# Mutating a nanobody against 5-formyltetrahydrofolate cyclo-ligase

The target was 5-formyltetrahydrofolate cyclo-ligase from Corynebacterium renale.

Target sequence: MDKSTLRSELRQLRATPRPLADATLSSHCANFIAELGMERPRVAAYVPLDGEPGGQALLPALRATGAELYLPVALPGDTLKWALDTGYLKPGYQGISEPDSQRLPSSLLETCDLVLVPSLGVGAQGHRLGQGGGFYDRTWAAIPTPPRAVAVVYSNEYPVDFNAEPHDMQVSGVITDEGVTLLEP

Starting nanobody, numbered sequentially along its chain: EVQLQASGGGLVQAGGSLRLSCAASGRTSDIFDMAWFRQAPGKEREFVTAIIVRLNWPSYTDSVKGRFTISRDNAKNTVYLEMNSLKPEDTAVYYCATILGKEGKDQRYPEDIDYWGQGTQVTVSS

The predicted pose of the binder on its target:
């Protein structure tokens, strides 16, 4: 299936709120962080937009782990920058909330122990289907040693079949409301 | 009661590569992680890398990211450390280590390690 058609279908399914799935997958994300066996691991995550996995439950669950959280700062036509989560968010580019703290370069990701990425879907071989803005793909391409990432999607969004392109990032794992699936490199 | 057998050390020129292995035996079903530490002469033992067994998820100290890769063979209860682009600063005795159970422990601290293997010497010459 071509990406544009699949994005439309998946967005339409997301129009129905899933608060139980959001709570469950947020718990799975928090448990994954706890299982890293580290005091205060460095974790890059995201601020869920409307209909994105985790909803209002994600950030509270991640904060409760004690992780050092970094959240994205989107700038037009650029790679993602990052900022330390302090518990306070402000409006950013196109209404995308971002932390009220110092902006850090894309290369911050190289120091992270885990990166949680939002996705619309994930292919059986780990190709990430994003919203189409290209922020994550450009960011991954710009990092010399790209970190391992785990995609967060609803259970119906993995695996999905689409025409993956060479620039589509591949993830090392998938978290859904049904659990965690680790992908071989 | 876990035994760790590390091997693969040696002498290598700067820029070269080396592969270490650590085989675990005994009561291996309770292993939470398998890690590598190193100790240079006159310095404290420091964390290099670990892999969380259940997650198959690696972590690295910053100075080795992009150069070292840890992997695990579940069937053999063995971890490998591929060391590339070696520098004289990597010269040390390398120790395999493991924690049984996570409760209140962090694999990056030597005092939290439950079992240590014998060290294997890695020497990187200029």
């Amino acid at each position: 299936m071509d990406k544009s058609t699949l994005r439309s279908e998946l967005r339409q399914l997301r129009a129905t709120p899933r608060p139980l799935a959001d709570a469950t997958l947020s718990s799975h994300c928090a448990n994954f962080i706890a299982e890293l066996g580290m005091e205060r691991p460095r974790v890059a995550a995201y601020v869920p937009l409307d209909g994105e996995p985790g909803g209002q439950a994600l950030l509270p669950a991640l904060r409760a782990t004690g992780a050092e959280l970094y959240l994205p700062v989107a700038l037009p036509g650029d790679t993602l920058k990052w900022a330390l989560d302090t518990g306070y968010l402000k409006p950013g580019y196109q209404g995308i909330s971002e932390p009220d703290s110092q902006r850090l370069p894309s290369s911050l990701l190289e120091t992270c122990d885990l990166v949680l990425v939002p996705s619309l879907g994930v292919g059986a071989q780990g190709h990430r289907l994003g919203q189409g803005g290209g922020f994550y793909d450009r960011t991954w391409a710009a990092i010399p040693t790209p970190p391992r990432a785990v995609a967060v999607v609803y259970s119906n969004e993995y695996p999905v079949d689409f025409n993956a392109e060479p620039h589509d990032m591949q993830v090392s794992g998938v978290i859904t409301d049904e659990g965690v699936t680790l992908l071989e490199p | 009661e876990v035994q760790l057998q590390a091997s693969g050390g040696g002498l290598v020129q700067a820029g070269g590569s080396l592969r270490l292995s650590c085989a675990a035996s005994g009561r291996t079903s309770d292993i939470f992680d398998m890690a590598w530490f190193r100790q240079a002469p006159g310095k404290e033992r420091e964390f290099v890398t670990a892999i969380i067994v259940r997650l198959n998820w690696p972590s690295y100290t910053d100075s080795v990211k992009g150069r070292f890769t840890i992997s695990r063979d579940n069937a053999k209860n063995t971890v490998y450390l591929e060391m590339n682009s070696l520098k004289p600063e990597d010269t040390a005795v390398y120790y395999c280590a493991t924690i049984l159970g996570k409760e209140g422990k962090d694999q990056r601290y030597p005092e939290d390690i439950d079992y240590w293997g014998q060290g294997t010497q890695v020497t990187v010459s200029s």

All structures and outcomes below were predicted by computation, and none was checked by experiment.

## Round 1: Leu55 to Trp, Ser59 to Ile

In a word, the prediction for tryptophan in place of Leu55 and isoleucine in place of Ser59, both in the binder's CDR2, was better. Trp55 kept leucine's contacts with target Phe32 and Glu35, hydrogen-bonded to the latter, and reached target Val180 and Leu182. Ser59 had only grazed target Met38 and Asp113, whereas the nonpolar isoleucine settled against the methionine. Either mutation could have supplied the gain, and both entered the working design.

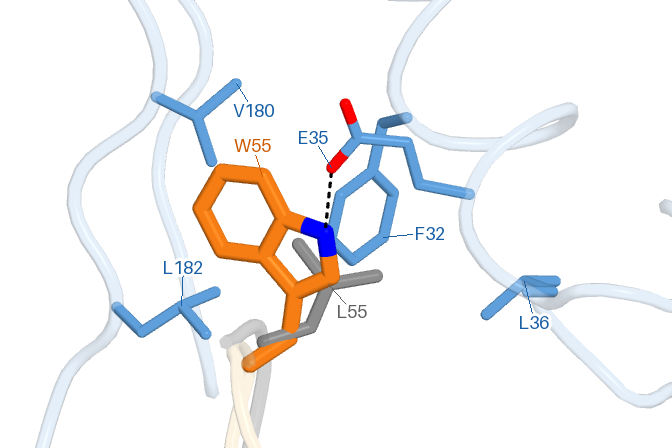
Tryptophan (orange, new) in place of binder Leu55 (gray, old), with target Phe32, Glu35, Val180 and Leu182 (blue). In every panel, a dashed line is a polar contact in that particular model; only those that persist from model to model count as bonds in the text.

## Round 2: Phe32 to Ile, Arg108 to Tyr

Isoleucine in place of the binder's Phe32 (CDR1) and tyrosine in place of Arg108 (CDR3) made predicted binding far weaker. The phenylalanine had rested on target Leu36 and Gly37, and the arginine on target Met38. The variant could not be placed reliably, so its contacts offered no explanation, and it was dropped.

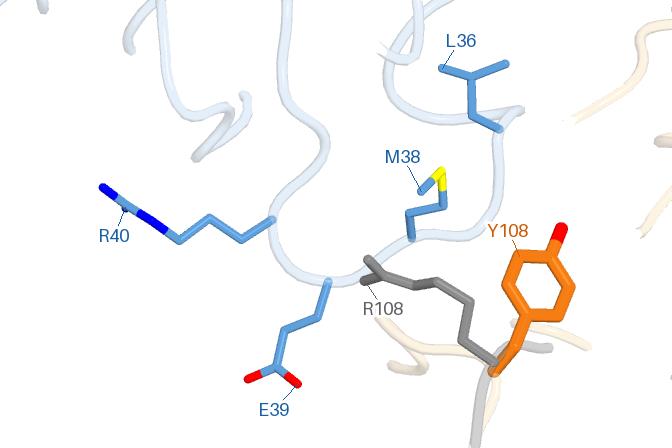
Tyrosine in place of binder Arg108, overlaid on the earlier pose, with target Met38, Glu39 and Arg40.

## Round 3: Asp106 to His

Against the working design, the variant with histidine in place of Asp106 was predicted to bind far worse. This CDR3 aspartate had touched target Met38 and hydrogen-bonded to the backbone of target Glu39, despite that residue's like charge. Histidine removed the negative charge but left no dependable model of the complex, perhaps because its ring did not fit. Aspartate stayed.

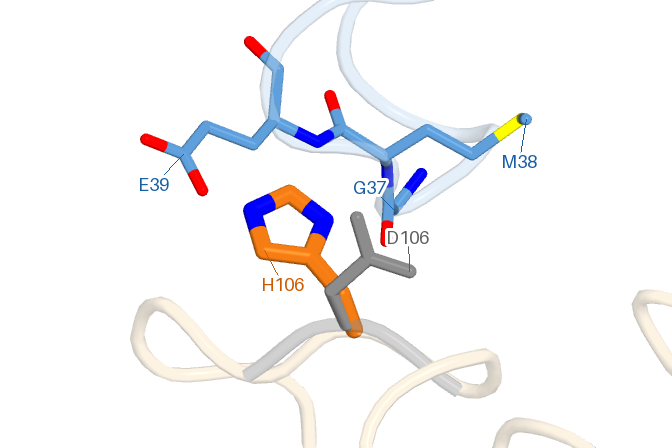
Histidine in place of binder Asp106, overlaid on the earlier pose, with target Gly37, Met38 and Glu39.

## Round 4: Trp55 to Lys

The computed verdict on lysine in place of Trp55 was far worse. Lysine still touched target Phe32, Glu35 and Leu182, though not Val180. It formed a salt bridge with Glu35, but binder Arg54 lost its own bridge to that glutamate, and binder Asp106 left target Met38. The adjacent positive charges may have competed for one partner on an otherwise nonpolar patch. Lysine was rejected.

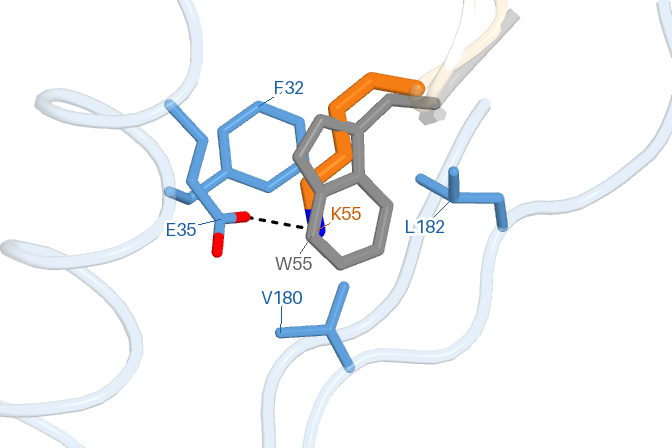
Lysine in place of binder Trp55, with target Phe32, Glu35, Val180 and Leu182.

## Round 5: Ile59 to Leu, Asp106 to Glu

Leucine in place of Ile59 and glutamate in place of Asp106 greatly weakened modelled binding. Leu59 added target Leu36 and Asp113 to the Met38 contact, while Glu106 kept aspartate's contacts without crowding the charge of target Glu39. Binder Tyr109 gained a hydrogen bond to Glu39, and binder Lys65 lost one to the backbone of target Glu110. These mostly favorable changes did not explain the result. Neither mutation was kept.

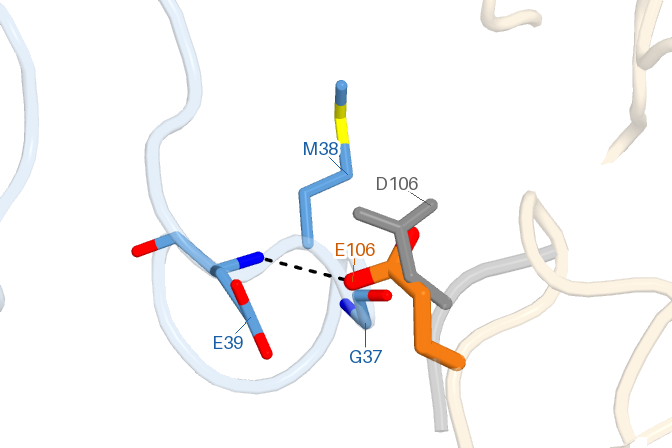
Glutamate in place of binder Asp106, with target Gly37, Met38 and Glu39.

## Round 6: Ile52 to Val, Arg108 to Ile

The variant with valine in place of Ile52 and isoleucine in place of Arg108 was judged far worse in predicted binding. Ile52, in CDR2, had leaned on target Leu36, and Arg108 on target Met38. No trustworthy pose emerged, and the pair was discarded. Arg108 had also been replaced in round 2, which cast suspicion on its loss without isolating it.

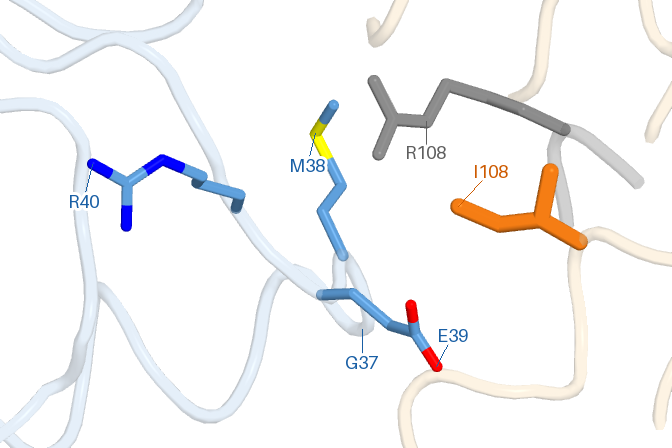
Isoleucine in place of binder Arg108, with target Gly37, Met38, Glu39 and Arg40.

## Round 7: Trp55 to Leu, Gln107 to Trp

In a word, the prediction for leucine in place of Trp55 and tryptophan in place of Gln107 was neutral. Leu55 gave up target Val180, Leu182 and the hydrogen bond to Glu35. In CDR3, glutamine's hydrogen bond to the backbone of target Leu36 gave way to packing and a backbone-to-backbone bond with target Gly37. Binder Phe32 left that glycine, while binder Lys102 bonded to the Glu35 backbone. Gains and losses apparently cancelled, and the working design stood.

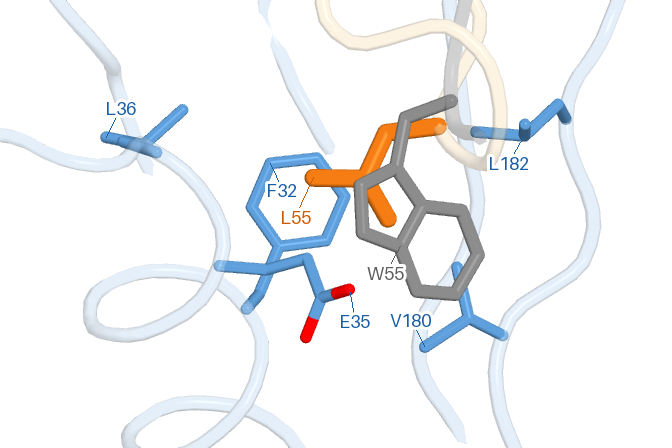
Leucine in place of binder Trp55, with target Phe32, Glu35, Val180 and Leu182.

## Round 8: Trp55 to Leu

Leucine in place of Trp55, alone, made predicted binding stronger and was carried forward. Leucine touched only target Phe32 and Glu35, but binder Ile59 now also reached target Asp113, so the smaller side chain may have let CDR2 seat better.

The working design now differed from the start only by Ile59, which therefore earned the credit for round 1. The result also implied that Trp107 had been a cost in round 7.

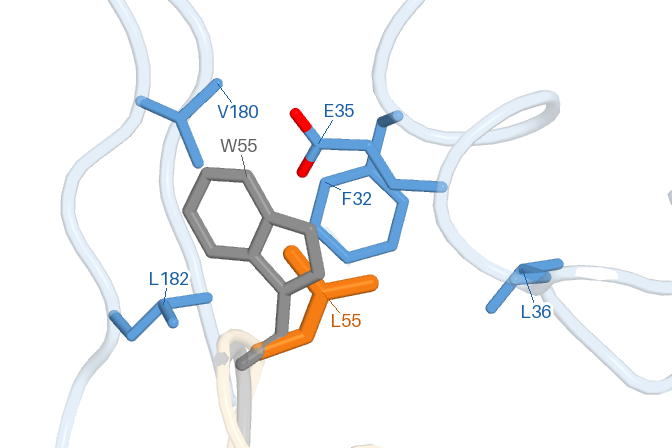
Leucine in place of binder Trp55, with target Phe32, Glu35, Leu36, Val180 and Leu182.

## Round 9: Lys102 to Tyr, Gln107 to Pro

Compared with the working design, the CDR3 variant with tyrosine in place of Lys102 and proline in place of Gln107 was expected to bind far worse. Lysine had touched target Gly37 and bonded to the backbone of target Ala34; tyrosine found no lasting partner. Proline, which cannot donate a hydrogen bond, lost the link to the target's Leu36 backbone and only skimmed Gly37. Binder Phe32 and Ile59 also lost contacts, although Leu55 gained one. The missing backbone bonds probably mattered, and the pair was dropped.

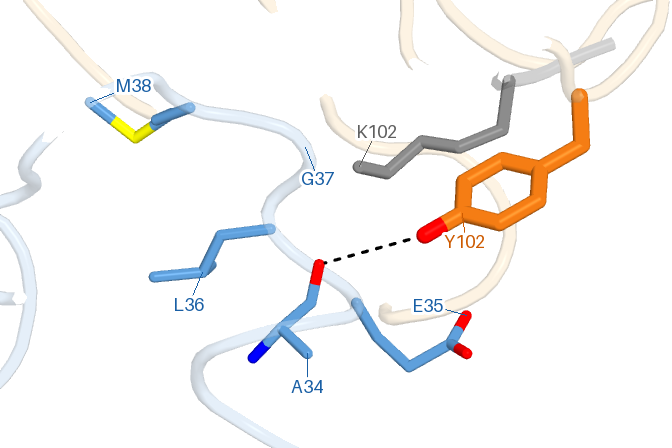
Tyrosine in place of binder Lys102, with target Ala34 through Met38.

## Round 10: Arg54 to Gly, Arg108 to Lys

The computed verdict on glycine in place of Arg54 (CDR2) and lysine in place of Arg108 was far worse. Glycine removed the side chain that formed a salt bridge with target Glu35. Lysine kept the charge of Arg108, which had lain on target Met38 and bonded to the target's Glu39 backbone, but lacked its broad guanidinium group. With no reliable pose, the cause remained open. Both arginines stayed.

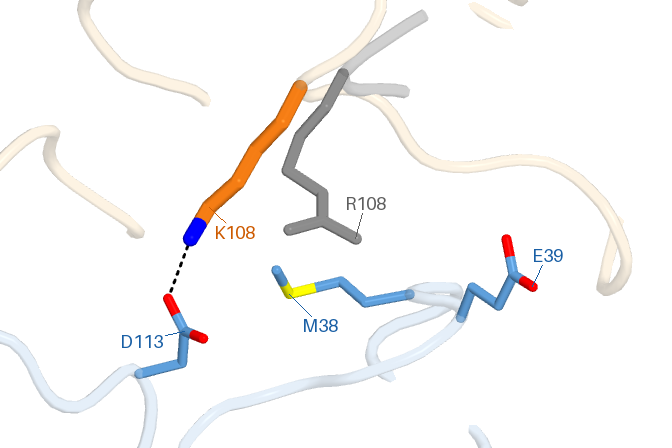
Lysine in place of binder Arg108, with target Met38, Glu39 and Asp113.

## Round 11: Phe32 to Gly, Asp106 to Glu

Glycine in place of binder Phe32 and glutamate in place of Asp106 made modelled binding much weaker. Glycine lost the ring's contact with target Gly37. Glu106 moved onto Gly37, abandoning target Met38 and the Glu39 backbone. Target Asp113 lost binder Ile59 but gained a salt bridge with binder Lys65, seemingly too little compensation. The variant was set aside.

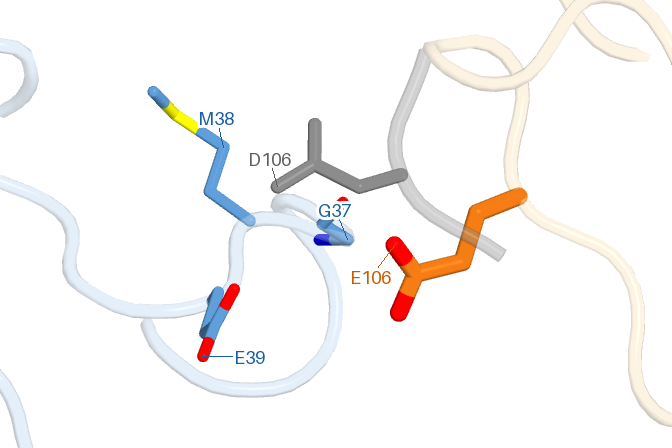
Glutamate in place of binder Asp106, with target Gly37, Met38 and Glu39.

## Round 12: Phe32 to Tyr, Ile52 to Val

The variant with tyrosine in place of binder Phe32 and valine in place of Ile52 was predicted to bind better, and became the working design. Tyrosine, which adds a hydroxyl to the ring, exchanged packing on target Gly37 for a hydrogen bond to the backbone of target Glu35. The shorter valine still met target Leu36, while binder Ile59 lost target Asp113. The new bond was a plausible source of the gain, but neither mutation was tested alone.

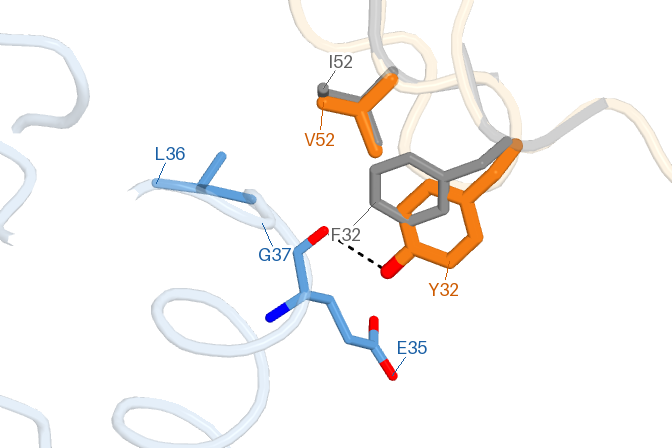
Tyrosine and valine in place of binder Phe32 and Ile52, with target Glu35, Leu36 and Gly37.

## Round 13: Pro58 to Thr, Lys102 to Val

In brief, the prediction for threonine in place of Pro58 (CDR2) and valine in place of Lys102 was far worse. Threonine hydrogen-bonded to target Arg148, where proline had packed, and binder Leu55 gained target Leu36. Valine lost lysine's hold on target Gly37. Proline's rigidity or lysine's reach may have been worth more than the new contacts, and both residues were retained.

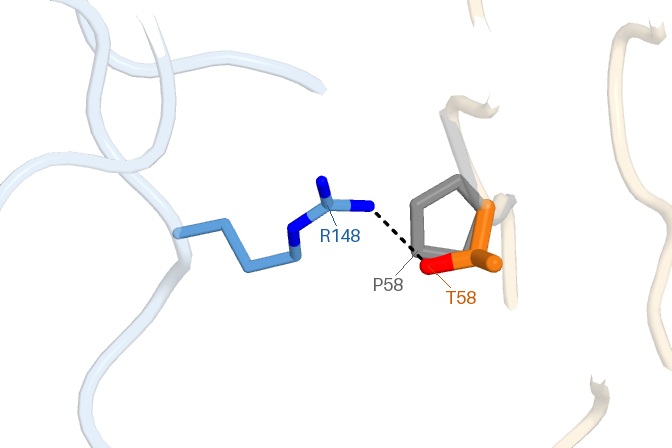
Threonine in place of binder Pro58, with target Arg148.

## Round 14: Tyr32 to Arg, Asp106 to Ser

Arginine in place of Tyr32 and serine in place of Asp106 sharply weakened predicted binding. Both merely brushed target Gly37, forfeiting hydrogen bonds to the target backbone at Glu35 and Glu39. Binder Arg108 traded its own Glu39 backbone bond for a salt bridge with target Asp113, and binder Asp62 left target Thr111. A new ion pair again seemed a poor substitute for backbone recognition. Neither mutation was adopted.

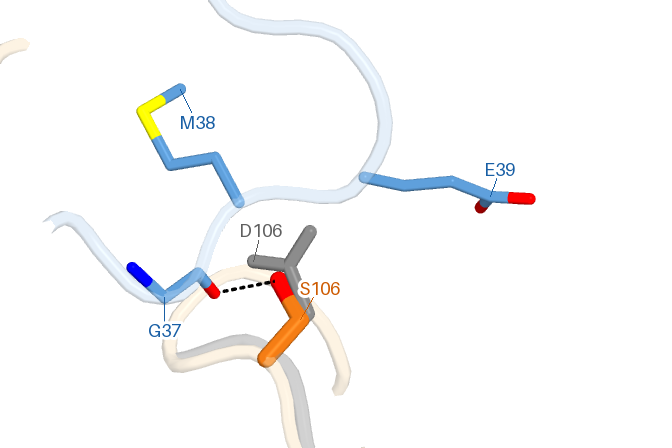
Serine in place of binder Asp106, with target Gly37, Met38 and Glu39.

## Round 15: Tyr32 to Phe, Ile59 to Ser

Set against the working design, phenylalanine in place of Tyr32 with serine in place of Ile59 gave far worse computed binding. Phenylalanine returned to target Gly37 without the Glu35 backbone bond, and serine scarcely reached target Met38. Binder Gln107 gained contacts with Gly37, but binder Arg108 and Tyr109 lost hydrogen bonds to target Glu39. The loss fitted the earlier evidence for Ile59, and the reversions were discarded.

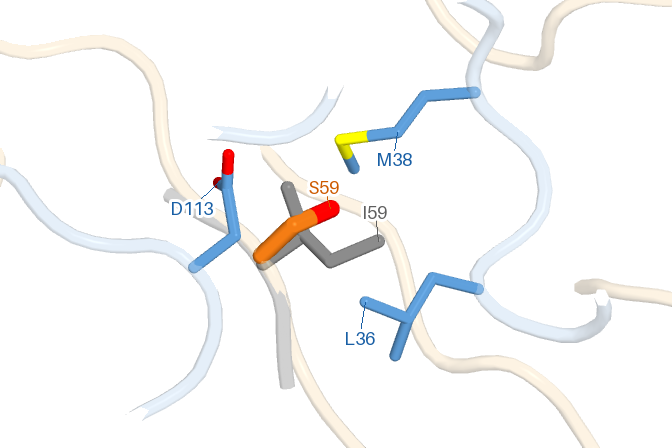
Serine in place of binder Ile59, with target Leu36, Met38 and Asp113.

## Round 16: Arg54 to His, Trp57 to Ile

The modelled verdict on histidine in place of Arg54 and isoleucine in place of Trp57, both in CDR2, was far worse. Trp57 had nestled among target Phe32, Leu36, Leu114, Arg148, Val150 and Ser172, hydrogen-bonding to the backbone of target Asp113. Isoleucine probably could not fill that space, nor mostly neutral histidine sustain the salt bridge to target Glu35, but no credible pose was available to confirm this. The pair was rejected.

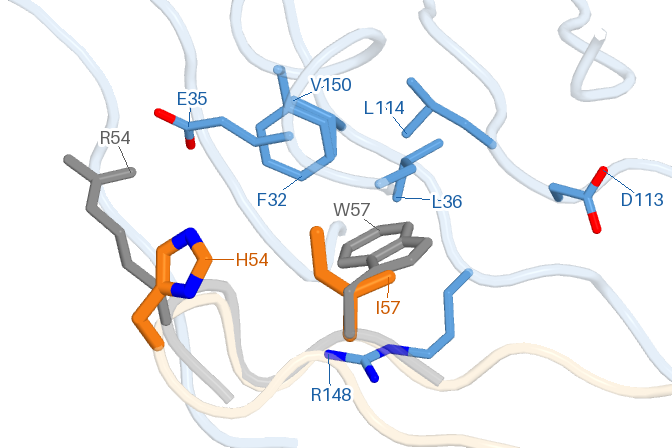
Histidine and isoleucine in place of binder Arg54 and Trp57, overlaid on the earlier pose, with target Phe32, Glu35, Leu36, Asp113 and Arg148.

## Round 17: Asp106 to Gln

Glutamine in place of Asp106 made expected binding far weaker. It kept the bond to the target's Glu39 backbone and removed the like charge, but lay against Glu39 instead of Met38. Binder Arg108 also left Met38, and framework residues Asp62 and Lys65 lost contacts with target Thr111 and Glu110, respectively. Aspartate, which stayed, may have had the length and charge to position the surrounding interface.

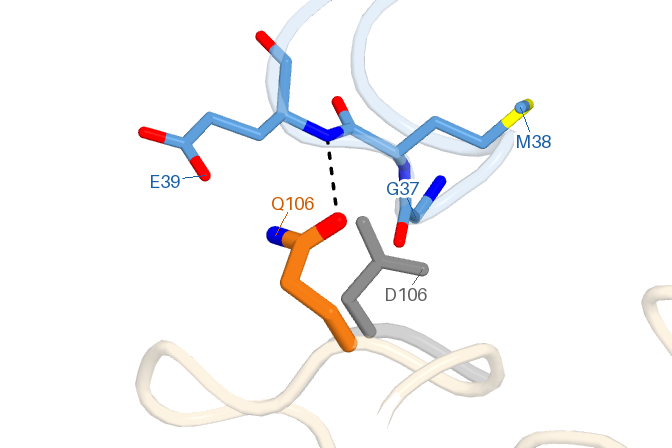
Glutamine in place of binder Asp106, with target Gly37, Met38 and Glu39.

## Round 18: Tyr32 to His, Pro58 to Thr

The variant with histidine in place of Tyr32 and threonine in place of Pro58 was judged worse in predicted binding and was not kept. Histidine hardly reached target Glu35, probably being too short for tyrosine's backbone bond. Thr58 again replaced packing on target Arg148 with a hydrogen bond, and binder Leu55 gained target Leu36, while binder Lys65 lost its packing against target Thr111.

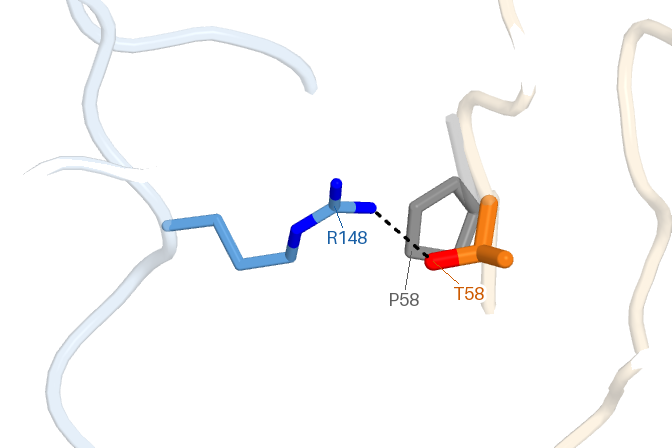
Threonine in place of binder Pro58, with target Arg148.

## The final design and what the target favored

The best design came from round 12 and was predicted to bind far better than the start, with a confidently modelled interface. It carried tyrosine in place of Phe32, valine in place of Ile52 and isoleucine in place of Ser59.

Final sequence: EVQLQASGGGLVQAGGSLRLSCAASGRTSDIYDMAWFRQAPGKEREFVTAIVVRLNWPIYTDSVKGRFTISRDNAKNTVYLEMNSLKPEDTAVYYCATILGKEGKDQRYPEDIDYWGQGTQVTVSS

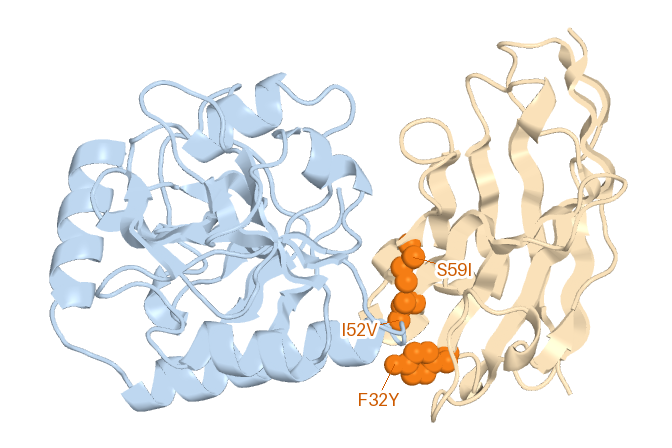
The final complex, with the target pale blue, the binder pale orange and side chains differing from the start as orange spheres.

The predictions favored a largely nonpolar CDR2, with Trp57 making the broadest contact, leucine at 55 against target Phe32, valine or isoleucine at 52 against target Leu36, proline at 58 against target Arg148, and isoleucine at 59 against target Met38. Beside these, binder Arg54 paired with target Glu35.

They also favored hydrogen bonds to the target's backbone: binder Tyr32 to Glu35, Gln107 to Leu36, Asp106 and Arg108 to Glu39, and Lys65 to Glu110 and Thr111. Binder Lys102 covered target Gly37, Tyr109 bonded to target Glu39, and Asp62 formed a salt bridge with target Arg42.

The clearest things to avoid were charge or extra bulk at binder position 55, as lysine and tryptophan showed, and replacing Asp106 merely to relieve its apparent repulsion. Variants lacking Arg54, Trp57, Pro58, Lys102 or Arg108 also fared poorly, although each carried a second mutation. Additional contacts seldom improved predicted binding when established ones were lost.